Biochemist: The target is the ribosomal silencing factor RsfS from Bacillota: MKKKTENQTETLAKSICEFLSSKKGEDIVLIDVREKTSLCDYFIVASGRSTQQVKALCENLEDKLSAEGLEPKRTEGVRDGRWGVLDYGDVIVHVFNDESRLFYHLERLWEDGENVVRYAD

The starting minibinder is: SKERLIRRAERVLEKLKKKNPELYKDFKEFFDEFVEPIEKGDEKAESAMFMLQFMVVLIELYLNQ

A model of the two together, with the target as the first chain:
């Protein structure tokens, strides 16, 4: 049961990363947090060059997943475009403006992490 | 609970301070920014708790490397 759910969740998380990459999202990482928190299974982090791009990335992702029958439990900060959050339960997506001091310091936290998969492009 | 999250955040920040004082100073600012609405219990408290938990998990990942 957990193994089937984990496969579905991992597949979703990877598809989100690939989608964000296809929409020119930057600095995309998949962070496995299953052994660190009960909040979710994965964090996905990405960045955009402007608040407008961050908003667009979040809105495009939400539209894509809605078309596939998935709605977020909650969203936060999407309209502002500084730190957008899309909470899909077991996968939580964070999109930052890359000019943010917070994002700059957050990158140092996962720079060499074993739980981290980077998506190029 | 909010008190457990704040105590957990304080513990990880103390460990961060020892490992990387410069990074600690910046995350301490964000910690204080998130704790204020949590302690007040205003409408932003749930969002602040969520953001603080995200930050804590990431700091813990960093400390365990």
């Amino acid at each position: 049961m957990k193994k089937k759910t984990e496969n579905q969740t991992e597949t979703l998380a990877k598809s989100i990363c690939e989608f964000l990459s296809s929409k020119k999202g930057e600095d995309i990482v998949l962070i496995d947090v299953r052994e660190k928190t009960s909040l979710c299974d994965y964090f996905i982090v990405a960045s955009g060059r402007s608040t407008q791009q961050v908003k667009a990335l979040c809105e495009n992702l939400e539209d894509k997943l809605s078309a596939e029958g998935l709605e977020p439990k909650r969203t936060e900060g999407v309209r502002d475009g500084r730190w957008g959050v899309l909470d899909y339960g077991d996968v939580i997506v964070h999109v930052f403006n890359d000019e943010s001091r917070l994002f700059y310091h957050l990158e140092r936290l996962w720079e060499d992490g074993e739980n981290v998969v980077r998506y190029a492009d | 609970s909010k008190e457990r999250l704040i105590r957990r955040a304080e513990r990880v920040l103390e460990k961060l301070k020892k490992k990387n004082p410069e990074l600690y100073k910046d995350f301490k600012e964000f910690f204080d920014e998130f704790v204020e609405p949590i302690e007040k219990g205003d409408e932003k408290a749930e969002s602040a708790m969520f953001m603080l938990q995200f930050m804590v998990v990431l700091i813990e990942l960093y400390l365990n490397q």

Structural biologist: All structures and binding effects discussed here are computed predictions, not experimental measurements.

Biochemist: What does Phe30Glu/Glu60Tyr do to the binder?

Structural biologist: Predicted binding is essentially unchanged, so the starting design remains the baseline. In helix 2, Glu30 rests against the target's Leu102, as phenylalanine does. In helix 3, Tyr60 makes fuller contact with target Lys36, but binder Arg8 loses its hydrogen bond to that residue's backbone, so the effects may cancel.

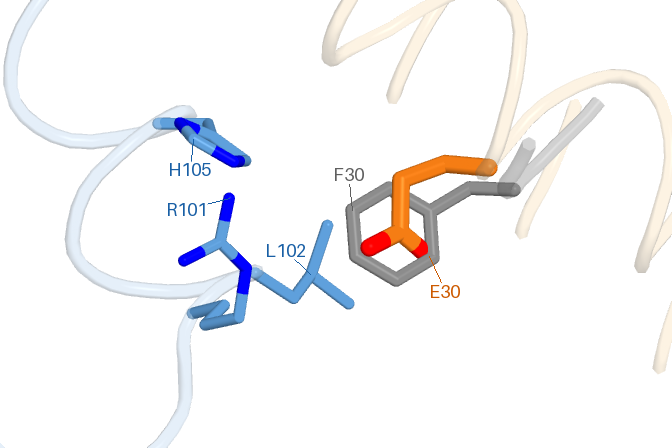
Phe30Glu, with the old side chain gray, the new one orange, and target Arg101, Leu102 and His105 blue. These views use one predicted model apiece and draw its polar contacts as dashes; some don't hold up in repeat predictions, and the text doesn't count them.

Biochemist: How about Leu58Gln/Gln65Ile?

Structural biologist: That is a predicted loss. In the baseline, Leu58 in helix 3 lies against target Trp110, while the terminal Gln65 only grazes the target. The variant cannot be placed reliably, but a polar amide may be a poor substitute for leucine beside that ring.

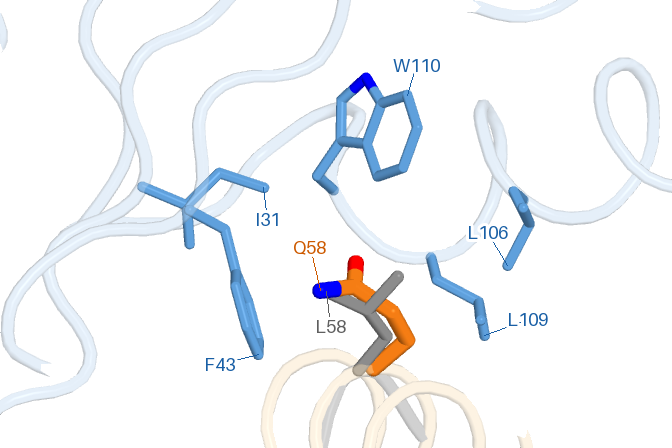
Leu58Gln, overlaid on the baseline pose, near target Phe43, Leu109 and Trp110.

Biochemist: And Ser47Thr/Leu58Lys?

Structural biologist: It is predicted to diminish binding sharply. The substitutions alter Ser47, which hydrogen-bonds to target Glu76, and again the leucine beside target Trp110. No dependable arrangement emerges. Putting a charge in hydrophobic surroundings is a plausible cost, though threonine could contribute.

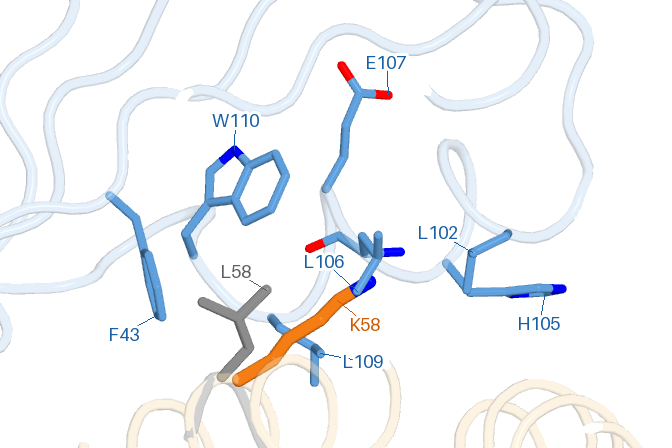
Leu58Lys, superimposed on the baseline pose, with target Phe43, Leu106 and Trp110.

Biochemist: What happens with Leu23Ser/Gln53Lys?

Structural biologist: A large predicted gain makes this the new baseline. Position 23, in helix 2, only skims the target either way. In helix 3, Lys53 gives up glutamine's hydrogen bond to target Thr37 and has no stable partner. The binder shifts, however: its Phe30 meets target Arg82 and Trp83, and its Asp26 moves from target His105 to Leu102. That repositioning may explain what the substituted residues' own contacts do not.

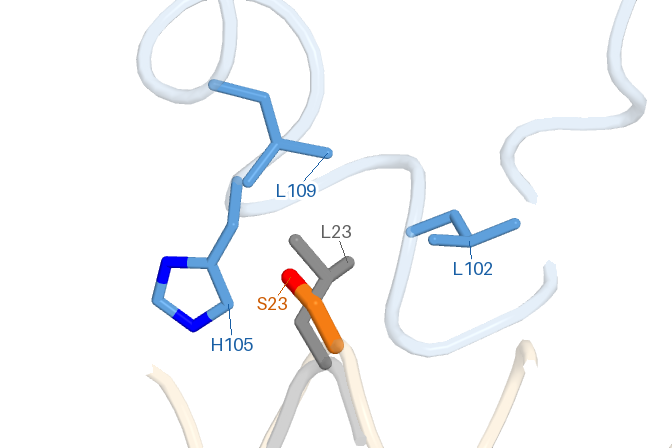
Leu23Ser near target Leu102, His105 and Leu109, with the old binder overlaid on the new pose.

Biochemist: From there, what about Lys53Trp/Phe54Ile?

Structural biologist: The predicted loss is large. Trp53 reaches target Leu39, but Ile54 touches only target Trp83 and His94, whereas Phe54 spans Leu39, Phe43, Val85, Ile92 and His94, mostly on the target's sheet. Binder Glu46 also loses its salt bridge to target Arg74. Either substitution could be responsible.

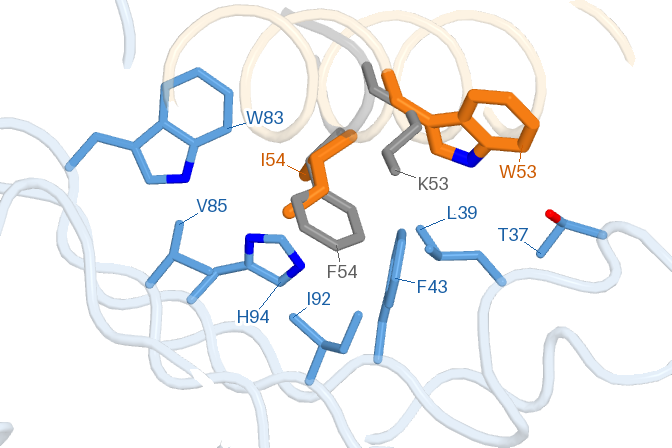
Lys53Trp/Phe54Ile among target Leu39, Phe43, Trp83 and His94.

Biochemist: How does Asp26Gln/Glu33Tyr fare?

Structural biologist: It is predicted to diminish binding greatly. In the baseline's helix 2, Asp26 touches target Leu102 and Glu33 forms a salt bridge with target Arg82. The variant's placement is uncertain, but it removes two negative charges, and tyrosine cannot replace that ion pair.

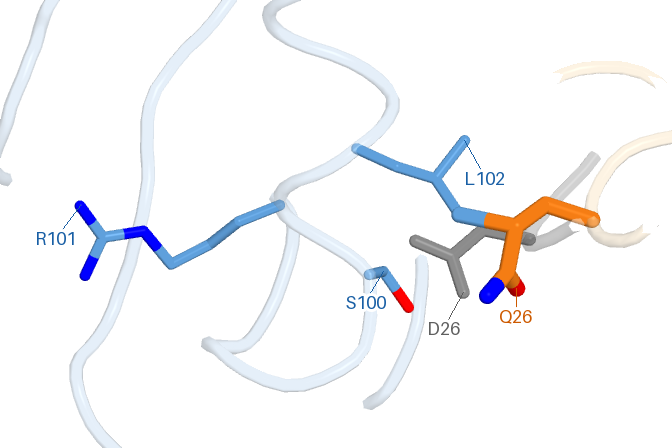
Asp26Gln beside target Ser100, Arg101 and Leu102.

Biochemist: And Met51Ile/Gln65Arg?

Structural biologist: Another large predicted loss. Ile51, in helix 3, keeps methionine's target partners, Glu76, Trp83 and Val85. In this baseline, Gln65 hydrogen-bonds to the target backbone at Leu109, Asp112 and Gly113, and leans on Trp110. Arginine retains only the bond to Leu109, suggesting that glutamine's amide fits this loop better.

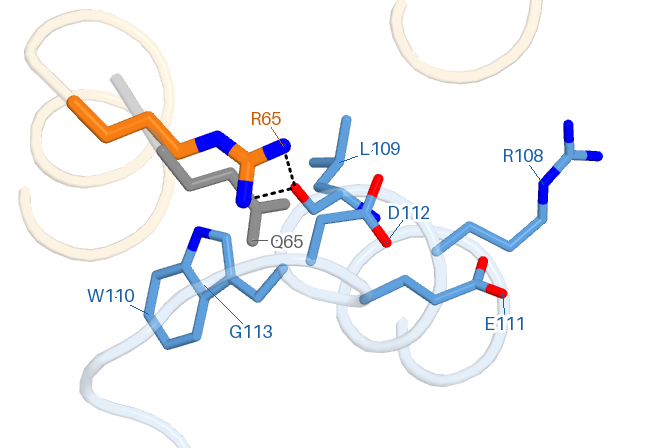
Gln65Arg with target Leu109, Trp110, Asp112 and Gly113.

Biochemist: What does Ser23Ile/Asp26Phe do?

Structural biologist: It is predicted to boost binding and becomes the baseline. Ile23 settles against target Leu109, which serine hardly reaches, and position 26 trades target Leu102 for Phe96. Binder Phe27 also meets that ring, while binder Glu29 gains a salt bridge to target Arg82. A more hydrophobic helix 2 seems to suit this nonpolar patch, though the credit cannot be divided.

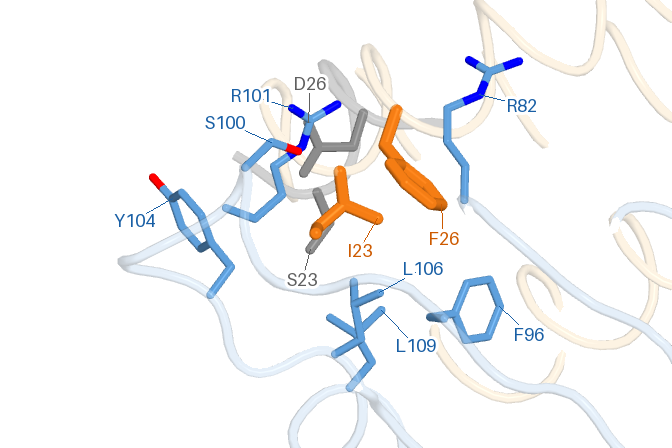
Ser23Ile/Asp26Phe with target Arg82, Phe96 and Leu109.

Biochemist: What about Phe34Leu/Met55Ile?

Structural biologist: That brings a large predicted loss. Phe34 in helix 2 and Met55 in helix 3 both touch target Trp83. Ile55 keeps the contact, but Leu34 does not, perhaps because it lacks the ring's reach. The salt bridge from binder Glu29 disappears too.

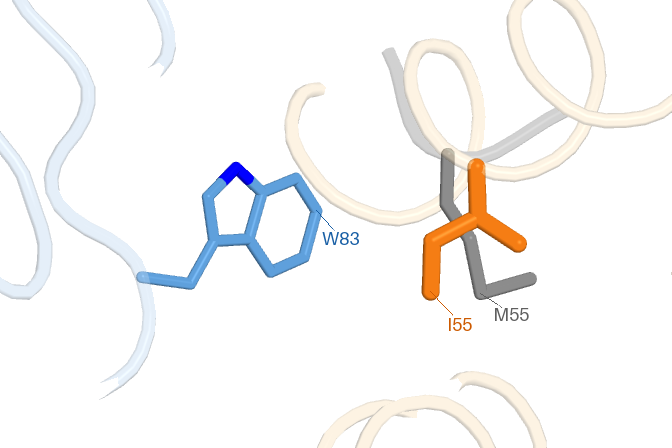
Met55Ile next to target Trp83.

Biochemist: And Glu22Val/Phe54Thr?

Structural biologist: Predicted binding holds level, and the baseline stays. Thr54 keeps only target Phe43 and His94 from phenylalanine's broad footprint. Meanwhile Val22, replacing a barely engaged glutamate in helix 2, meets target Phe103, and binder Phe50 gains target Val85, Asp87 and Ile92. These additions may offset the smaller side chain.

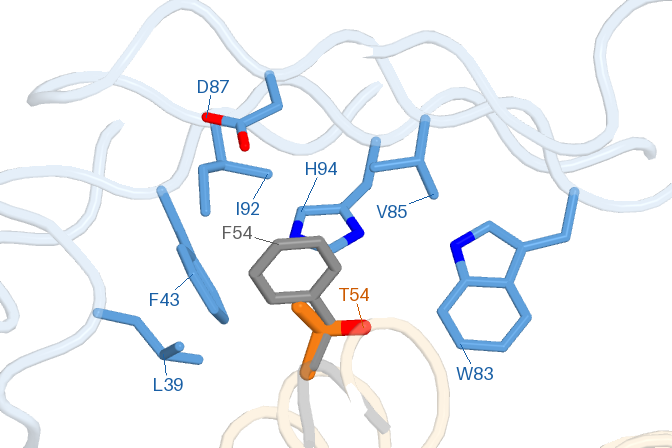
Phe54Thr amid target Phe43, Val85, Ile92 and His94.

Biochemist: How does Phe34Val/Val57Ile compare?

Structural biologist: It is predicted to diminish binding substantially. Ile57, in helix 3, touches target Thr37 and Phe43 just as valine does. Val34 loses target Trp83, and binder Glu29 and Phe30 lose target Arg82. This again suggests a need for the ring at 34, although neither variant isolates it.

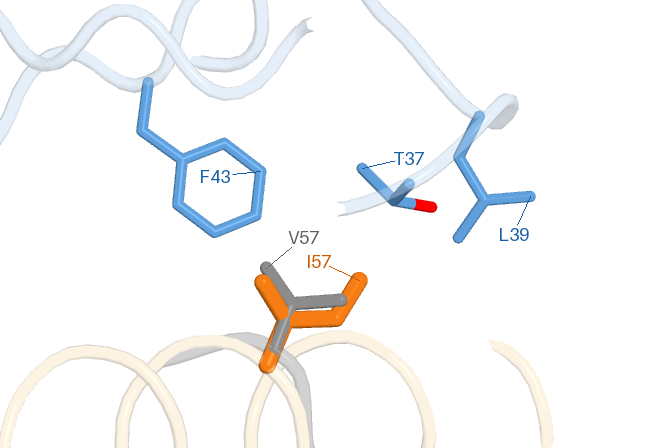
Val57Ile near target Thr37, Leu39 and Phe43.

Biochemist: What comes of Phe54Asn/Leu58Phe?

Structural biologist: There is little predicted change, so neither is kept. Asn54 sheds hydrophobic contacts but hydrogen-bonds to target His94. Phe58 keeps target Phe96 and reaches Val45 and Leu106, while leaving leucine's other partners, including Trp110. Position 58 appears to tolerate a different hydrophobic residue, at least beside a smaller one at 54.

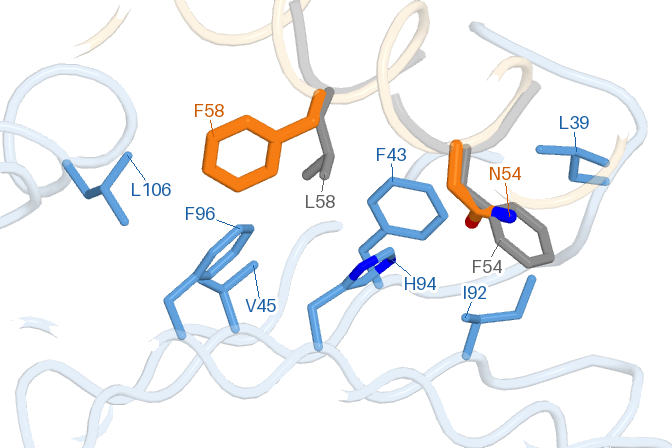
Phe54Asn/Leu58Phe with target Val45, His94, Phe96 and Leu106.

Biochemist: And Phe50Trp/Lys53Ala?

Structural biologist: The pair gives a large predicted loss. In the current baseline, Phe50 in helix 3 rests on target Arg74, and Lys53 now lies against target Leu39. Tryptophan might be too bulky or alanine too short, but without a trustworthy model of the complex, both ideas are tentative.

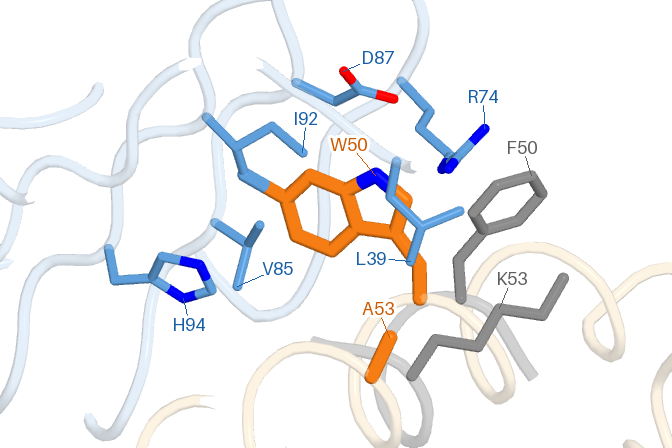
Phe50Trp/Lys53Ala with target Leu39, Arg74, Val85 and Ile92.

Biochemist: What about Glu33Trp/Gln65Asn?

Structural biologist: Here too the predicted loss is steep. Trp33 forfeits the salt bridge to target Arg82 and finds no lasting replacement. Asn65, one carbon shorter than glutamine, loses the hydrogen bonds to the target backbone at Leu109 and Asp112. Charge at one site and reach at the other may both matter.

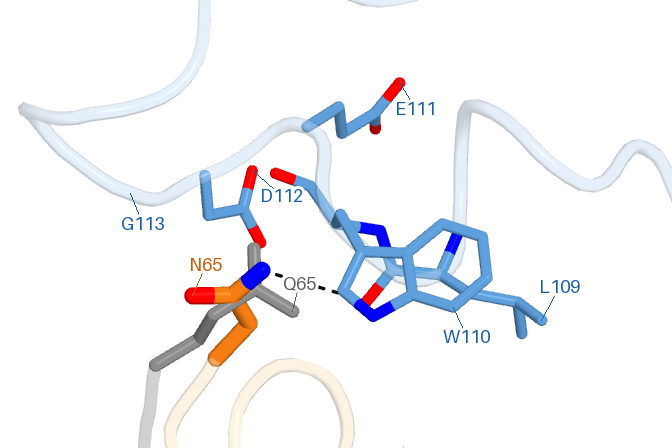
Gln65Asn beside target Leu109, Trp110 and Asp112.

Biochemist: How does Glu22Phe/Phe30Gln do?

Structural biologist: Predicted binding is about the same, leaving the baseline in place. Phe22 adds contact with target Leu102. Gln30 keeps target Trp83 but loses Arg82, and binder Glu33 loses its salt bridge. Binder Phe26 picks up both of those target residues, which may compensate, so that bridge is apparently not indispensable.

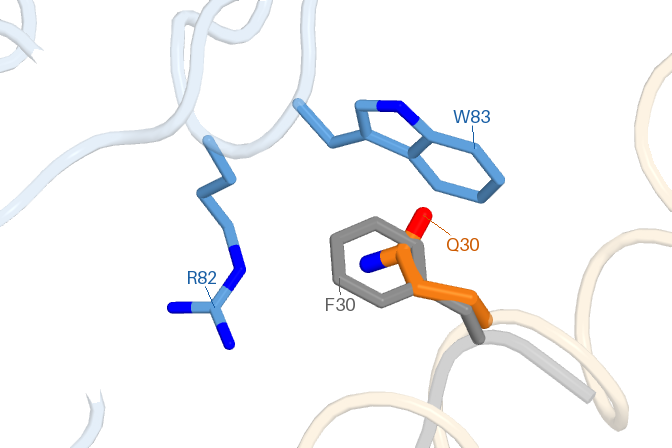
Phe30Gln with target Arg82 and Trp83.

Biochemist: And Pro21Glu/Phe54Leu?

Structural biologist: That is a predicted gain, and it becomes the baseline. Leu54 exchanges target Leu39 for Trp83 while keeping Phe43, Val85, Ile92 and His94. Binder Phe50 also gains target Glu76 and Val85, so leucine may let helix 3 sit more snugly. Neither residue at 21 holds a target contact, but replacing proline could affect helix 2.

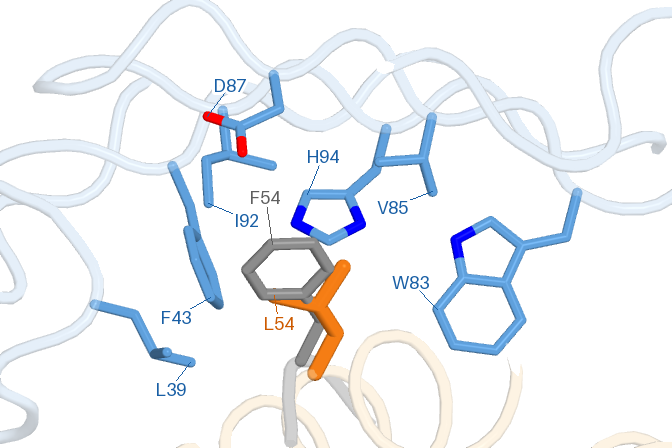
Phe54Leu among target Phe43, Trp83, Val85, Ile92 and His94.

Biochemist: What does Phe30Leu/Lys53Ile do?

Structural biologist: It is predicted to diminish binding severely. The baseline's Phe30 lies against target Arg82 and Trp83, and its Lys53 against target Leu39, while the variant has no reliable placement. Since other variants tolerate glutamate or glutamine at 30, suspicion falls more on losing the lysine.

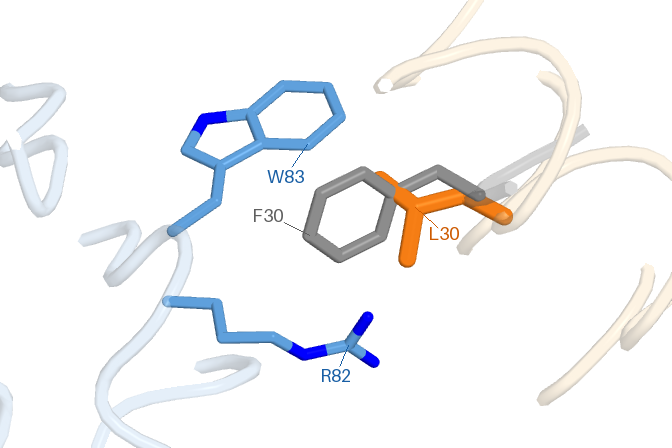
Phe30Leu, overlaid on the baseline pose, near target Arg82 and Trp83.

Biochemist: Which design is best overall?

Structural biologist: The one carrying Pro21Glu/Leu23Ile/Asp26Phe/Gln53Lys/Phe54Leu, a large predicted gain over the start, with a confidently modelled interface. Its sequence is: SKERLIRRAERVLEKLKKKNEEIYKFFKEFFDEFVEPIEKGDEKAESAMFMLKLMVVLIELYLNQ

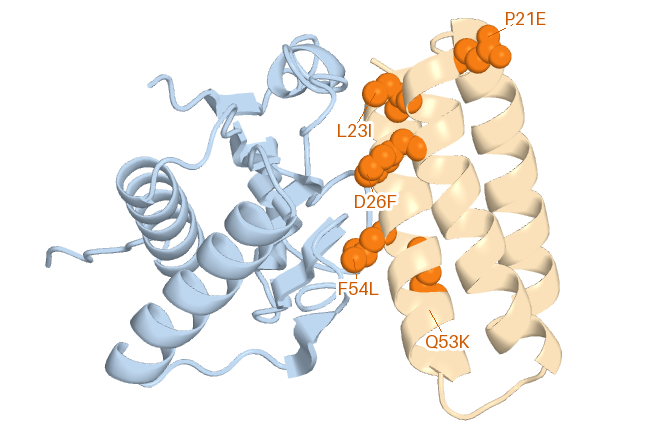
The final complex, with the target pale blue, the binder pale orange, and side chains that differ from the start as orange spheres.

Biochemist: So what does this target want from a binder?

Structural biologist: The predictions favor two helices covering its hydrophobic sheet and neighboring residues. On helix 2, that means nonpolar Ile23 and aromatic Phe26 and Phe27 around target Phe96, Leu102 and Phe103, with Phe34 reaching target Trp83. On helix 3, Phe50, Met51, Leu54 and Leu58 cover the surface running from target Val85 and Ile92 to Phe43 and Trp110. At the edges, they favor glutamates at 29 and 33 facing target Arg82, and Gln65 bonding to the target backbone. Lysine is also favored at 53, though its contacts do not explain why.

Binder positions 22, 30 and 54 allow some variety, depending on the accompanying substitution. The predictions argue against polar or charged residues at 58, smaller aliphatic ones at 34, aromatics at 33, and replacing Lys53 or Gln65. Because every substitution comes paired with another, each of these preferences is an inference.